Mutating a minibinder against a Flammeovirga DUF4625 protein

The target is a DUF4625 domain-containing protein from Flammeovirga, possibly a single domain of it.

Target sequence: MKYQLISFVTIVLFLVTSCTNDEVINPSMKIYDISTTASETSSMKQINYNFNVDAEVGLSFIKVDIHPAYGHEHSFHDEVWSEIIIYDEFINTNDMNSGLKVKIEDSIEVPDYVNGEYHITISAVDLNGFEIFENEEIEI

Starting binder sequence: QSARELRRQLLKAARQAIRRFEDSLEERAKRRASSSSSSSSSLSSLASAPLEVNIPFTEDGGVVTLSLELKGGNTTRRITLEMPPKNSN

Structure prediction before any mutation:
Amino acid sequence: MKYQLISFVTIVLFLVTSCTNDEVINPSMKIYDISTTASETSSMKQINYNFNVDAEVGLSFIKVDIHPAYGHEHSFHDEVWSEIIIYDEFINTNDMNSGLKVKIEDSIEVPDYVNGEYHITISAVDLNGFEIFENEEIEI
Amino acid sequence: QSARELRRQLLKAARQAIRRFEDSLEERAKRRASSSSSSSSSLSSLASAPLEVNIPFTEDGGVVTLSLELKGGNTTRRITLEMPPKNSN
């Protein structure tokens, strides 16, 4: 198939030009081992998440931004729920020539009227100002 | 020397984490108060434990680890900081 050959070459060329993806491009920071779950009791819902961040030069802050996946599931007067959590409790390791590994484990109370698909965006900014992020989806 | 300074900075970070957690609890409580029309104000039944803080700190094997466990309301937050050992020879 001519389309398959053309597409394959294009993809291969793109991949070849980025074959250094673990050298300088991903040098100092990553977010990994992300786990998100929802739990529910008779009157309370929670979002539980945990993840790790490795930051070679240290961290300025981590942000967890929880919001609806499609904007709103509009009905009567229910408000669109969202929440932003900031973790900025890090030491300055930039001058210490040492890495920083952070594990965040948190439980966020969700009002019982909230349901449906939600995005969880995890952002990390290091002490050199570089930012990375990861997105997760969860059903509440 | 540098381990002692690191411990000092970690404790400062823990204090900031406690402040952040307290702020989040206050914001949540404010949202609850504004949504309840006080027709059944049973705030006296909120005998919730105050903010609880647990800060285990270890410094063994050249690895410095700080775990911050913060509990308030129905929320538990844990932040674990780990500093890999320096190249000490």
């Amino acid at each position: 198939m001519k389309y398959q050959l053309i597409s394959f070459v294009t993809i291969v060329l793109f991949l070849v030009t980025s074959c250094t993806n673990d050298e300088v491009i991903n040098p100092s920071m990553k977010i990994y081992d992300i786990s998100t779950t929802a739990s529910e009791t008779s009157s309370m819902k929670q979002i539980n998440y945990n993840f790790n961040v490795d930051a070679e030069v240290g961290l300025s802050f981590i942000k967890v931004d929880i919001h609806p996946a499609y904007g709103h599931e509009h009905s009567f007067h229910d408000e669109v729920w969202s929440e932003i959590i900031i973790y900025d409790e890090f030491i300055n390791t930039n001058d210490m020539n040492s890495g920083l590994k952070v594990k965040i484990e948190d439980s966020i109370e969700v009002p019982d009227y909230v349901n449906g698909e939600y995005h969880i965006t995890i952002s990390a900014v290091d002490l050199n100002g570089f930012e990375i992020f990861e997105n997760e989806e969860i059903e509440i | 020397q540098s381990a002692r300074e690191l411990r000092r900075q970690l404790l400062k970070a823990a204090r900031q984490a406690i402040r952040r957690f307290e702020d989040s609890l206050e914001e949540r409580a404010k949202r609850r108060a504004s949504s309840s029309s006080s027709s059944s104000s049973s705030l006296s039944s909120l005998a919730s434990a105050p903010l609880e803080v647990n800060i285990p700190f270890t410094e063994d094997g050249g690895v410095v680890t700080l775990s911050l466990e913060l509990k308030g309301g129905n929320t538990t937050r844990r932040i674990t900081l780990e500093m890999p050992p320096k190249n000490s020879n």

All structures here are computed, and every gain, loss or tie in binding is a prediction rather than a measurement.

Do p.Arg78Tyr and p.Glu82Leu together weaken the binder's predicted interaction with the target? Yes, greatly, and the starting design stays. In that design, binder strand 4 pairs with a target strand through backbone hydrogen bonds. Arg78 forms a salt bridge with target Glu105, while Glu82 lies against target Lys101. The variant has no reliable placement on the target. Removing charges that complement these neighbours may be the cause, but the two mutations cannot be judged separately.

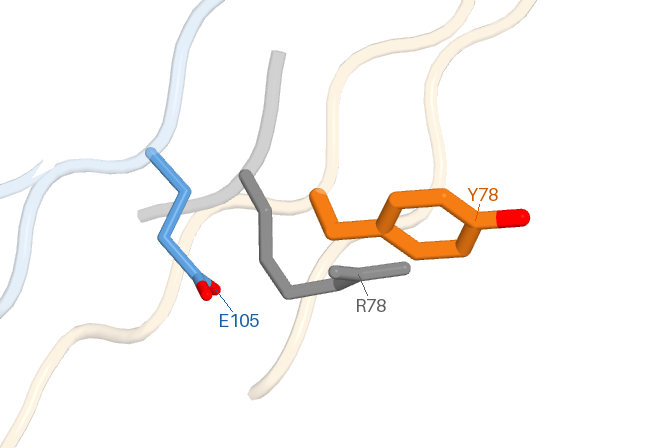
Binder p.Arg78Tyr beside target Glu105, overlaid on the earlier pose, with the old side chain gray, the new one orange and target residues blue. In every panel, a dashed line is a polar contact in that particular model; the discussion ignores those that don't recur across predictions.

Is predicted binding worse or better with p.Leu10Phe and p.Ser35Val? Better, and this variant becomes the best design so far. Neither position, both in helix 1, had a lasting contact with the target. Phe10 now just grazes target Glu89, Val35 makes no consistent contact, and binder Ala13 and Gln16 leave target Phe90 and Glu89, respectively. These contacts do not explain the gain or show which mutation supplies it.

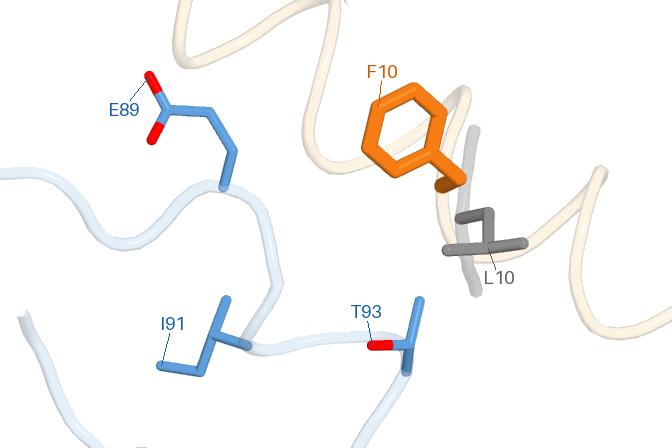
Binder p.Leu10Phe with target Glu89, Ile91 and Thr93.

Is the p.Arg20His variant expected to bind more tightly or more loosely than the best design so far? More loosely, so it is set aside. Arg20, in helix 1, forms a salt bridge with target Asp88, whereas histidine makes a hydrogen bond to target Glu89. Shorter and mostly uncharged, it seems a poor substitute for arginine beside these acidic residues.

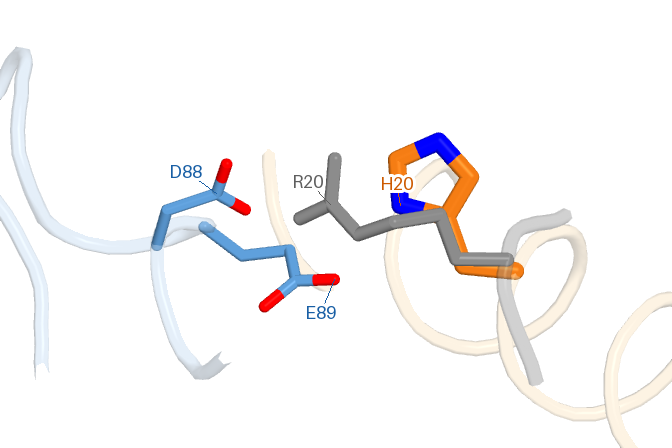
Binder p.Arg20His with target Asp88 and Glu89.

Will the modelled target be bound less tightly after p.Gln9Leu and p.Arg20Val? Yes, less tightly, and neither is kept. In helix 1, Gln9 rested against target Asn92 and Arg20 paired with target Asp88; neither replacement holds a contact. Binder Ala14 and Leu68 now meet target Phe90, and Gln16 replaces Ala13 and Ala17 against target Glu89. The missing salt bridge fits the histidine result, although Leu9 may contribute too.

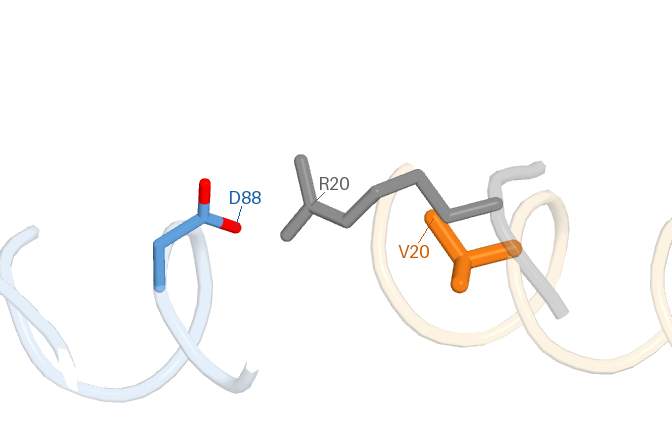
Binder p.Arg20Val with target Asp88.

Does p.Arg20Gly weaken the predicted interaction? Yes, and Arg20 stays. Glycine cannot reach target Asp88 and may also loosen the helix. The binder shifts, bringing its Phe10 against target Phe90 and its Gln16 against target Glu89 in place of Ala13. The histidine, valine and glycine variants all give up the same salt bridge, which suggests that a long, positive side chain matters here.

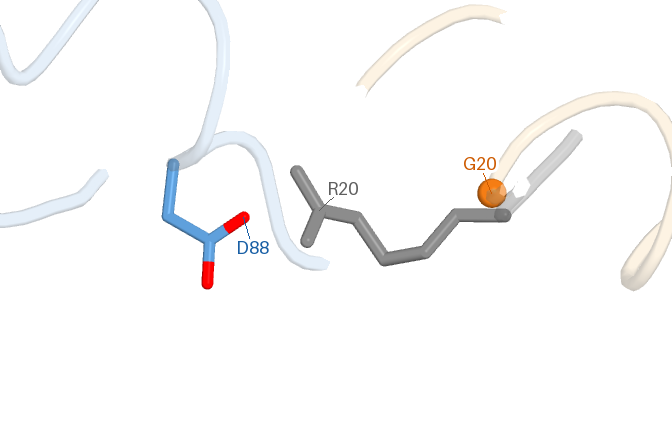
Binder p.Arg20Gly with target Asp88.

Is computed binding worse or better with p.Arg77Asn? Much worse, so it is dropped. Arg77, on strand 4, lies against target Tyr87 and forms a salt bridge with target Asp106. The variant docks differently, with Asn77 touching target Phe90 and Ile91 and hydrogen bonding to the backbone of Glu89 and Ile91. Arginine's combination of length and charge probably helps hold the original arrangement, and asparagine offers neither.

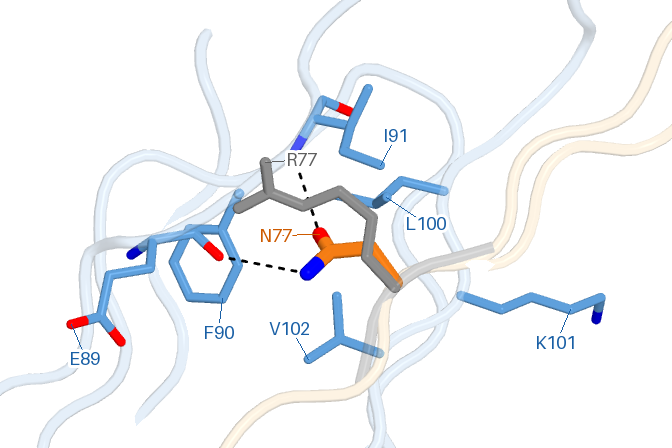
Binder p.Arg77Asn with target Glu89, Phe90, Ile91 and Leu100 to Val102, the old binder overlaid on the new pose.

Is the p.Thr76Tyr variant predicted to bind more tightly or more loosely? Far more loosely, and Thr76 stays. This strand 4 residue pairs its backbone with that of target Ser107. With tyrosine, the binder takes another position, the ring lies against target Ile85 and Tyr87, and that pairing is gone. Small, branched threonine suits a strand, and a bulky ring may upset the fit even though it has the same backbone atoms.

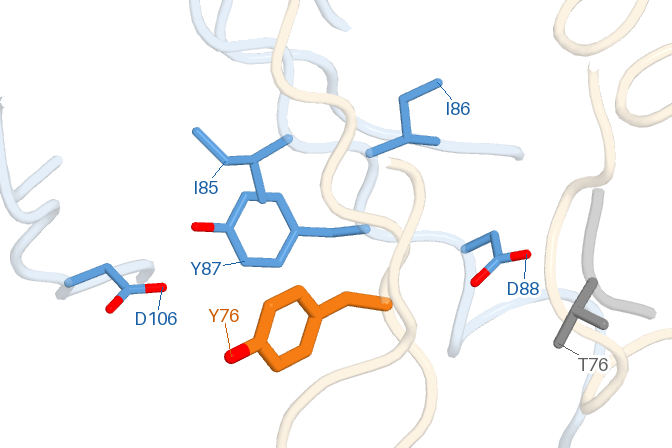
Binder p.Thr76Tyr with target Ile85 to Asp88 and Asp106, the old binder overlaid on the new pose.

Will the modelled target be held less tightly after p.Arg31Lys? No, about equally tightly, and the best design so far stands. Arg31, in helix 1, forms a salt bridge with target Glu83, while lysine finds no lasting partner. Elsewhere, binder Met83 gains a contact with target Met96. This salt bridge appears dispensable, at least when the positive charge remains.

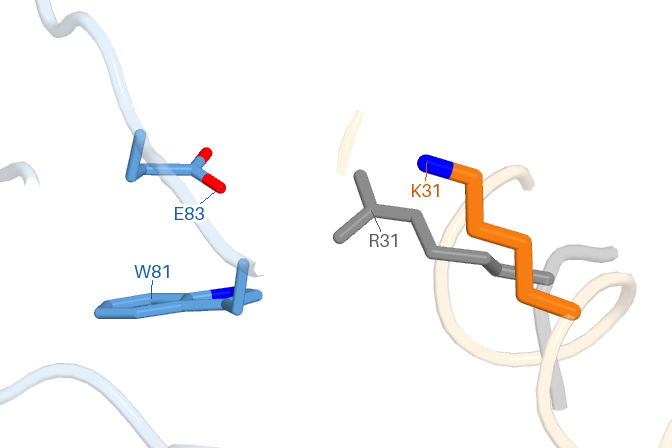
Binder p.Arg31Lys with target Trp81 and Glu83.

Does p.Arg32Thr weaken the predicted interaction? No, the interaction tightens, and this becomes the best design so far, retaining Phe10 and Val35. Helix 1 loses the salt bridge from Arg32 to target Glu109, and threonine only brushes target Pro111. However, binder Asn74 now hydrogen bonds to Glu109, Arg31 bonds to the backbone of target Ser82, and Arg28 settles against target Glu83. The shorter side chain may let its neighbours fit more closely, so a salt bridge is best judged together with its surroundings.

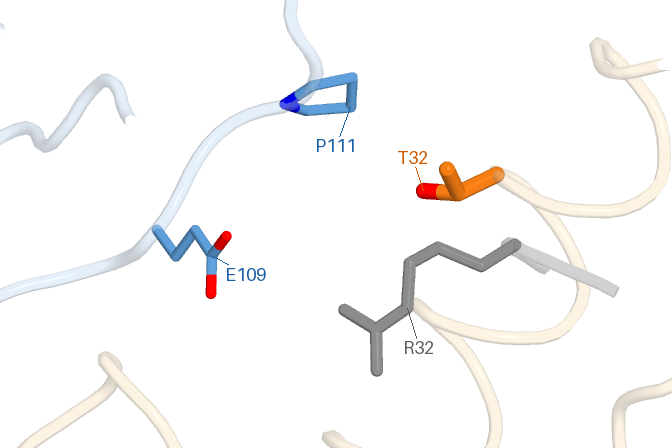
Binder p.Arg32Thr with target Glu109 and Pro111.

Is predicted binding worse or better with p.Ala13Leu and p.Glu82Leu? Much worse, and both are discarded. Ala13, in helix 1, sat against target Glu89, and Glu82, on strand 4, lay beside target Lys101. The variant has no dependable bound arrangement. Leucine could crowd the helix contact or remove a useful attraction to the lysine. Both variants carrying Leu82 fare this way, which casts suspicion on it, but it is never tested alone.

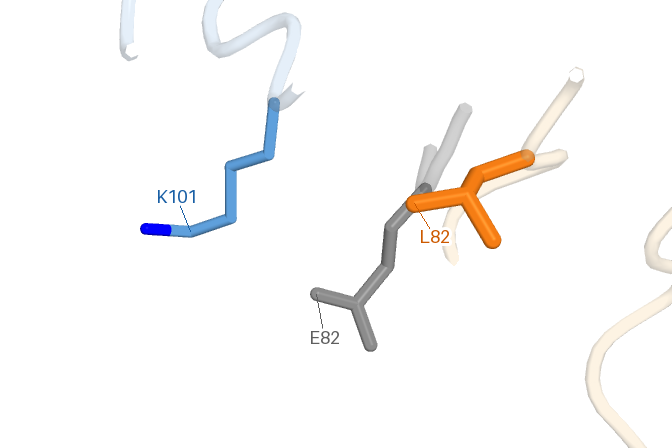
Binder p.Glu82Leu beside target Lys101, overlaid on the earlier pose.

Is the variant with p.Asp60Glu and p.Gly72Ile expected to bind more tightly or more loosely? More loosely, so it is set aside. Neither position 60 in strand 2 nor position 72 in strand 3 holds a target contact, before or after. Yet binder Asn74 lets go of target Glu109 and Arg31 loses its bond to target Ser82, while Thr76 gains one to target Ser107. Replacing flexible glycine might distort the nearby Asn74 loop, though an effect of Glu60 cannot be excluded.

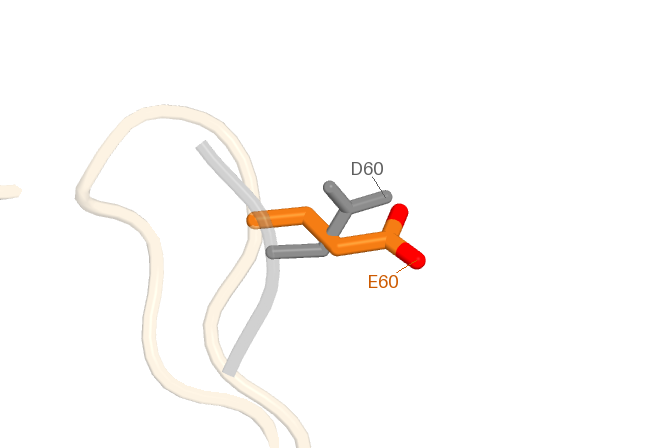
Binder p.Asp60Glu, with no target residue near enough to draw.

Will the modelled target be bound less tightly after p.Leu6Gln and p.Arg28Glu? Yes, far less tightly, and neither is kept. In helix 1, Leu6 touched target Met96, a nonpolar contact that glutamine gives up. Arg28 formed a salt bridge with target Glu83, whereas Glu28 puts a negative charge near target Glu109. Binder Arg31, Val35 and Asn74 also lose links to target Ser82, Tyr113 and Glu109, respectively. Repulsion is a plausible cause, but the charge reversal is not tested by itself.

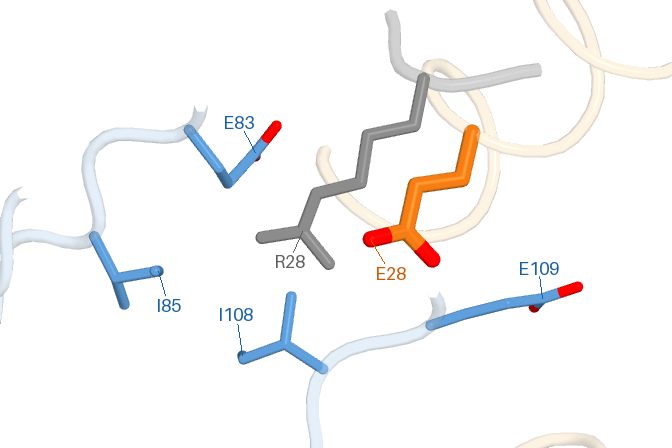
Binder p.Arg28Glu with target Glu83, Ile85, Ile108 and Glu109.

Does p.Gln9Asn weaken the predicted interaction? No, it is essentially unaffected, and Gln9 stays. In the best design so far, this helix 1 glutamine has no regular partner. The shorter asparagine touches target Asn92 and hydrogen bonds to its backbone, and binder Arg78 adds a backbone bond to target Asp106. Meanwhile, binder Leu81, Met83 and Lys86 lose contacts with target Leu100, Asn97 and Met96, respectively, so gains and losses may cancel.

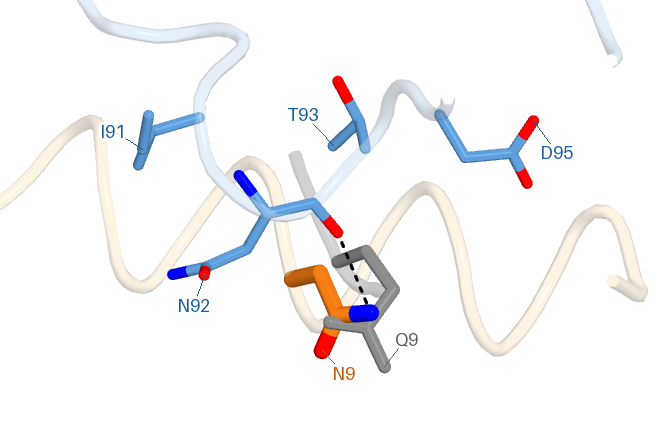
Binder p.Gln9Asn with target Ile91, Asn92, Thr93 and Asp95.

Is computed binding worse or better with p.Met83Lys? Neither; it is about the same, and Met83 stays. On strand 4, methionine touches target Met96, Asn97 and Leu100. Lysine keeps only Leu100, perhaps through the nonpolar part of its side chain, and binder Lys86 also leaves Met96. The contacts with this target loop appear to contribute little.

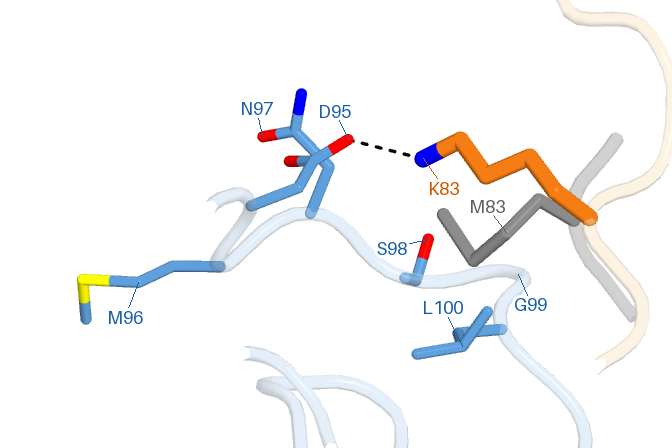
Binder p.Met83Lys with target Asp95 to Leu100.

Is the p.Gln16Arg variant predicted to bind more tightly or more loosely? It binds about as well in the model and is not adopted. Neither side chain at this helix 1 position keeps in touch with the target, and binder Met83 and Lys86 slip away from target Met96. Extra positive charge seems to bring nothing without a partner, even against an acidic target.

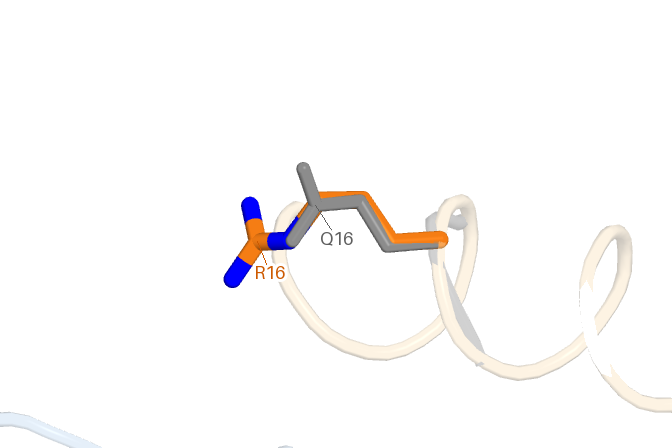
Binder p.Gln16Arg, with no target residue near enough to draw.

Will the modelled target be held less tightly after p.Ser44Gln? No, about equally tightly, and Ser44 stays. This helix 2 position lies away from the target with either residue, so exchanging one neutral polar side chain for another has little to disturb.

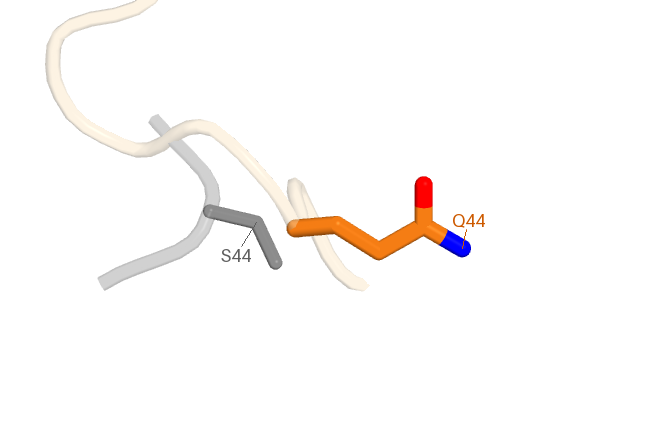
Binder p.Ser44Gln, with no target residue near enough to draw.

Does p.Thr75Asn weaken the predicted interaction? No, it is largely unchanged, and Thr75 stays. Both residues, on strand 4, hydrogen bond to the backbone of target Glu109, which probably explains the tolerance. Farther away, binder Pro84 and Lys86 meet target Ser98 and Asp95, while Leu6 and Met83 leave target Met96 and Asn97.

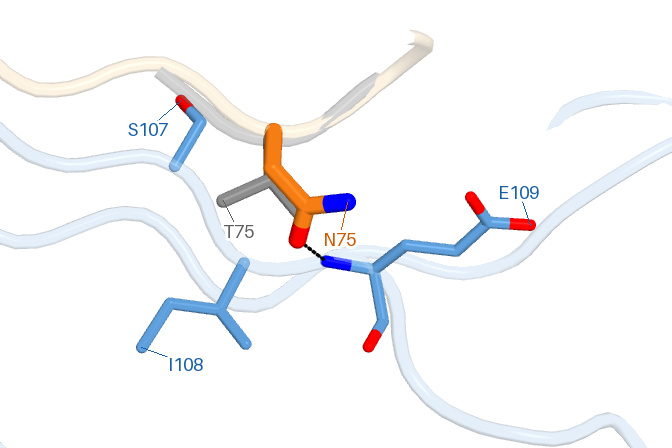
Binder p.Thr75Asn with target Ser107, Ile108 and Glu109, the old binder overlaid on the new pose.

Is predicted binding worse or better with p.Asn87Ser? Neither, so Asn87 stays. This loop position has no persistent target contact with either small polar residue. Binder Leu81 and Met83 lose touch with target Leu100, and Lys86 with target Met96, again suggesting that these contacts can come and go at little cost.

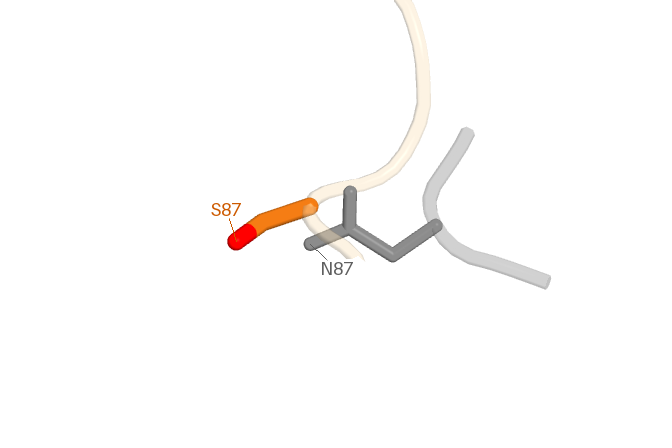
Binder p.Asn87Ser, with no target residue near enough to draw.

Is the p.Leu81Trp variant expected to bind more tightly or more loosely? Far more loosely, and Leu81 stays. From strand 4, leucine nestles among target Phe90, Leu100 and Val102; tryptophan leaves them for Ile91. Binder Leu6, Arg31 and Val35 lose links to target Met96, Ser82 and Tyr113, while Gln16 and Pro84 gain contacts with target Glu89 and Ser98. The ring is probably too large for this hydrophobic patch, and the disturbance spreads across the interface.

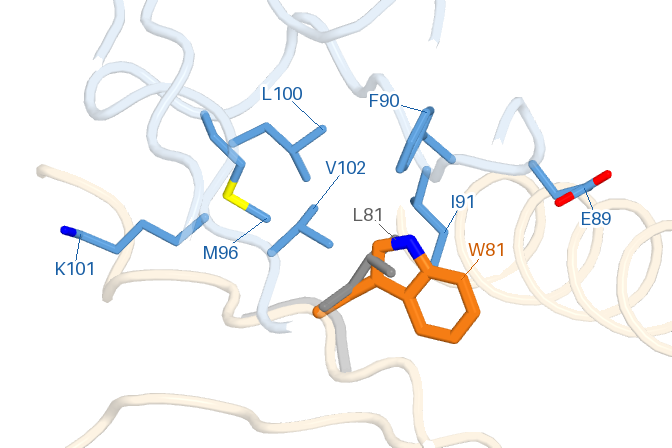
Binder p.Leu81Trp with target Glu89 to Ile91, Met96 and Leu100 to Val102.

The best design overall carries p.Leu10Phe, p.Arg32Thr and p.Ser35Val. It is predicted to bind far better than the starting design, with a confidently modelled interface.

Final binder sequence: QSARELRRQFLKAARQAIRRFEDSLEERAKRTASVSSSSSSSLSSLASAPLEVNIPFTEDGGVVTLSLELKGGNTTRRITLEMPPKNSN

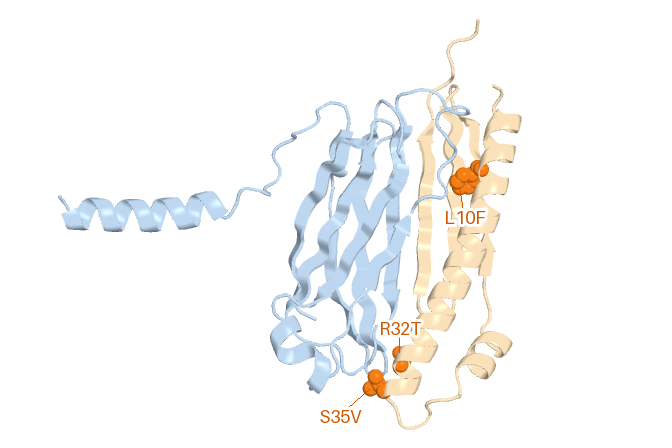
The whole final complex, with the target pale blue, the binder pale orange and side chains that differ from the start as orange spheres.

Against this target, the predictions favor a binder strand whose residues 76, 78, 80 and 82 pair with the backbone of target Ser107, Glu105, Lys103 and Lys101. They favor compact threonine at 76 and medium-sized hydrophobic side chains at 79 and 81, with Ile79 against target Tyr87 and Ile104 and Leu81 among target Phe90, Leu100 and Val102. Polar residues at 74 and 75 hydrogen bond to target Glu109.

They also favor well-placed charges. Arginine is preferred at binder position 20, facing target Asp88, and at 77, which finally lies against target Tyr87 and Asp106 and forms a salt bridge with Glu89. Binder Arg28, Arg78 and Glu82, opposite target Glu83, Glu105 and Lys101, look worth keeping, although the evidence comes from paired mutations. Threonine is favored over arginine at 32. Phe10 and Val35 help as a pair, with Val35 ending up against target Glu79 and Tyr113.

Binder positions 9, 16, 31, 44, 75, 83 and 87 each tolerate a polar or charged replacement without a predicted gain. The predictions argue against large aromatic rings at 76 or 81 and against giving up arginine at 20 or 77, and more tentatively against a negative charge at 28, leucine at 82 or a bulky replacement for Gly72.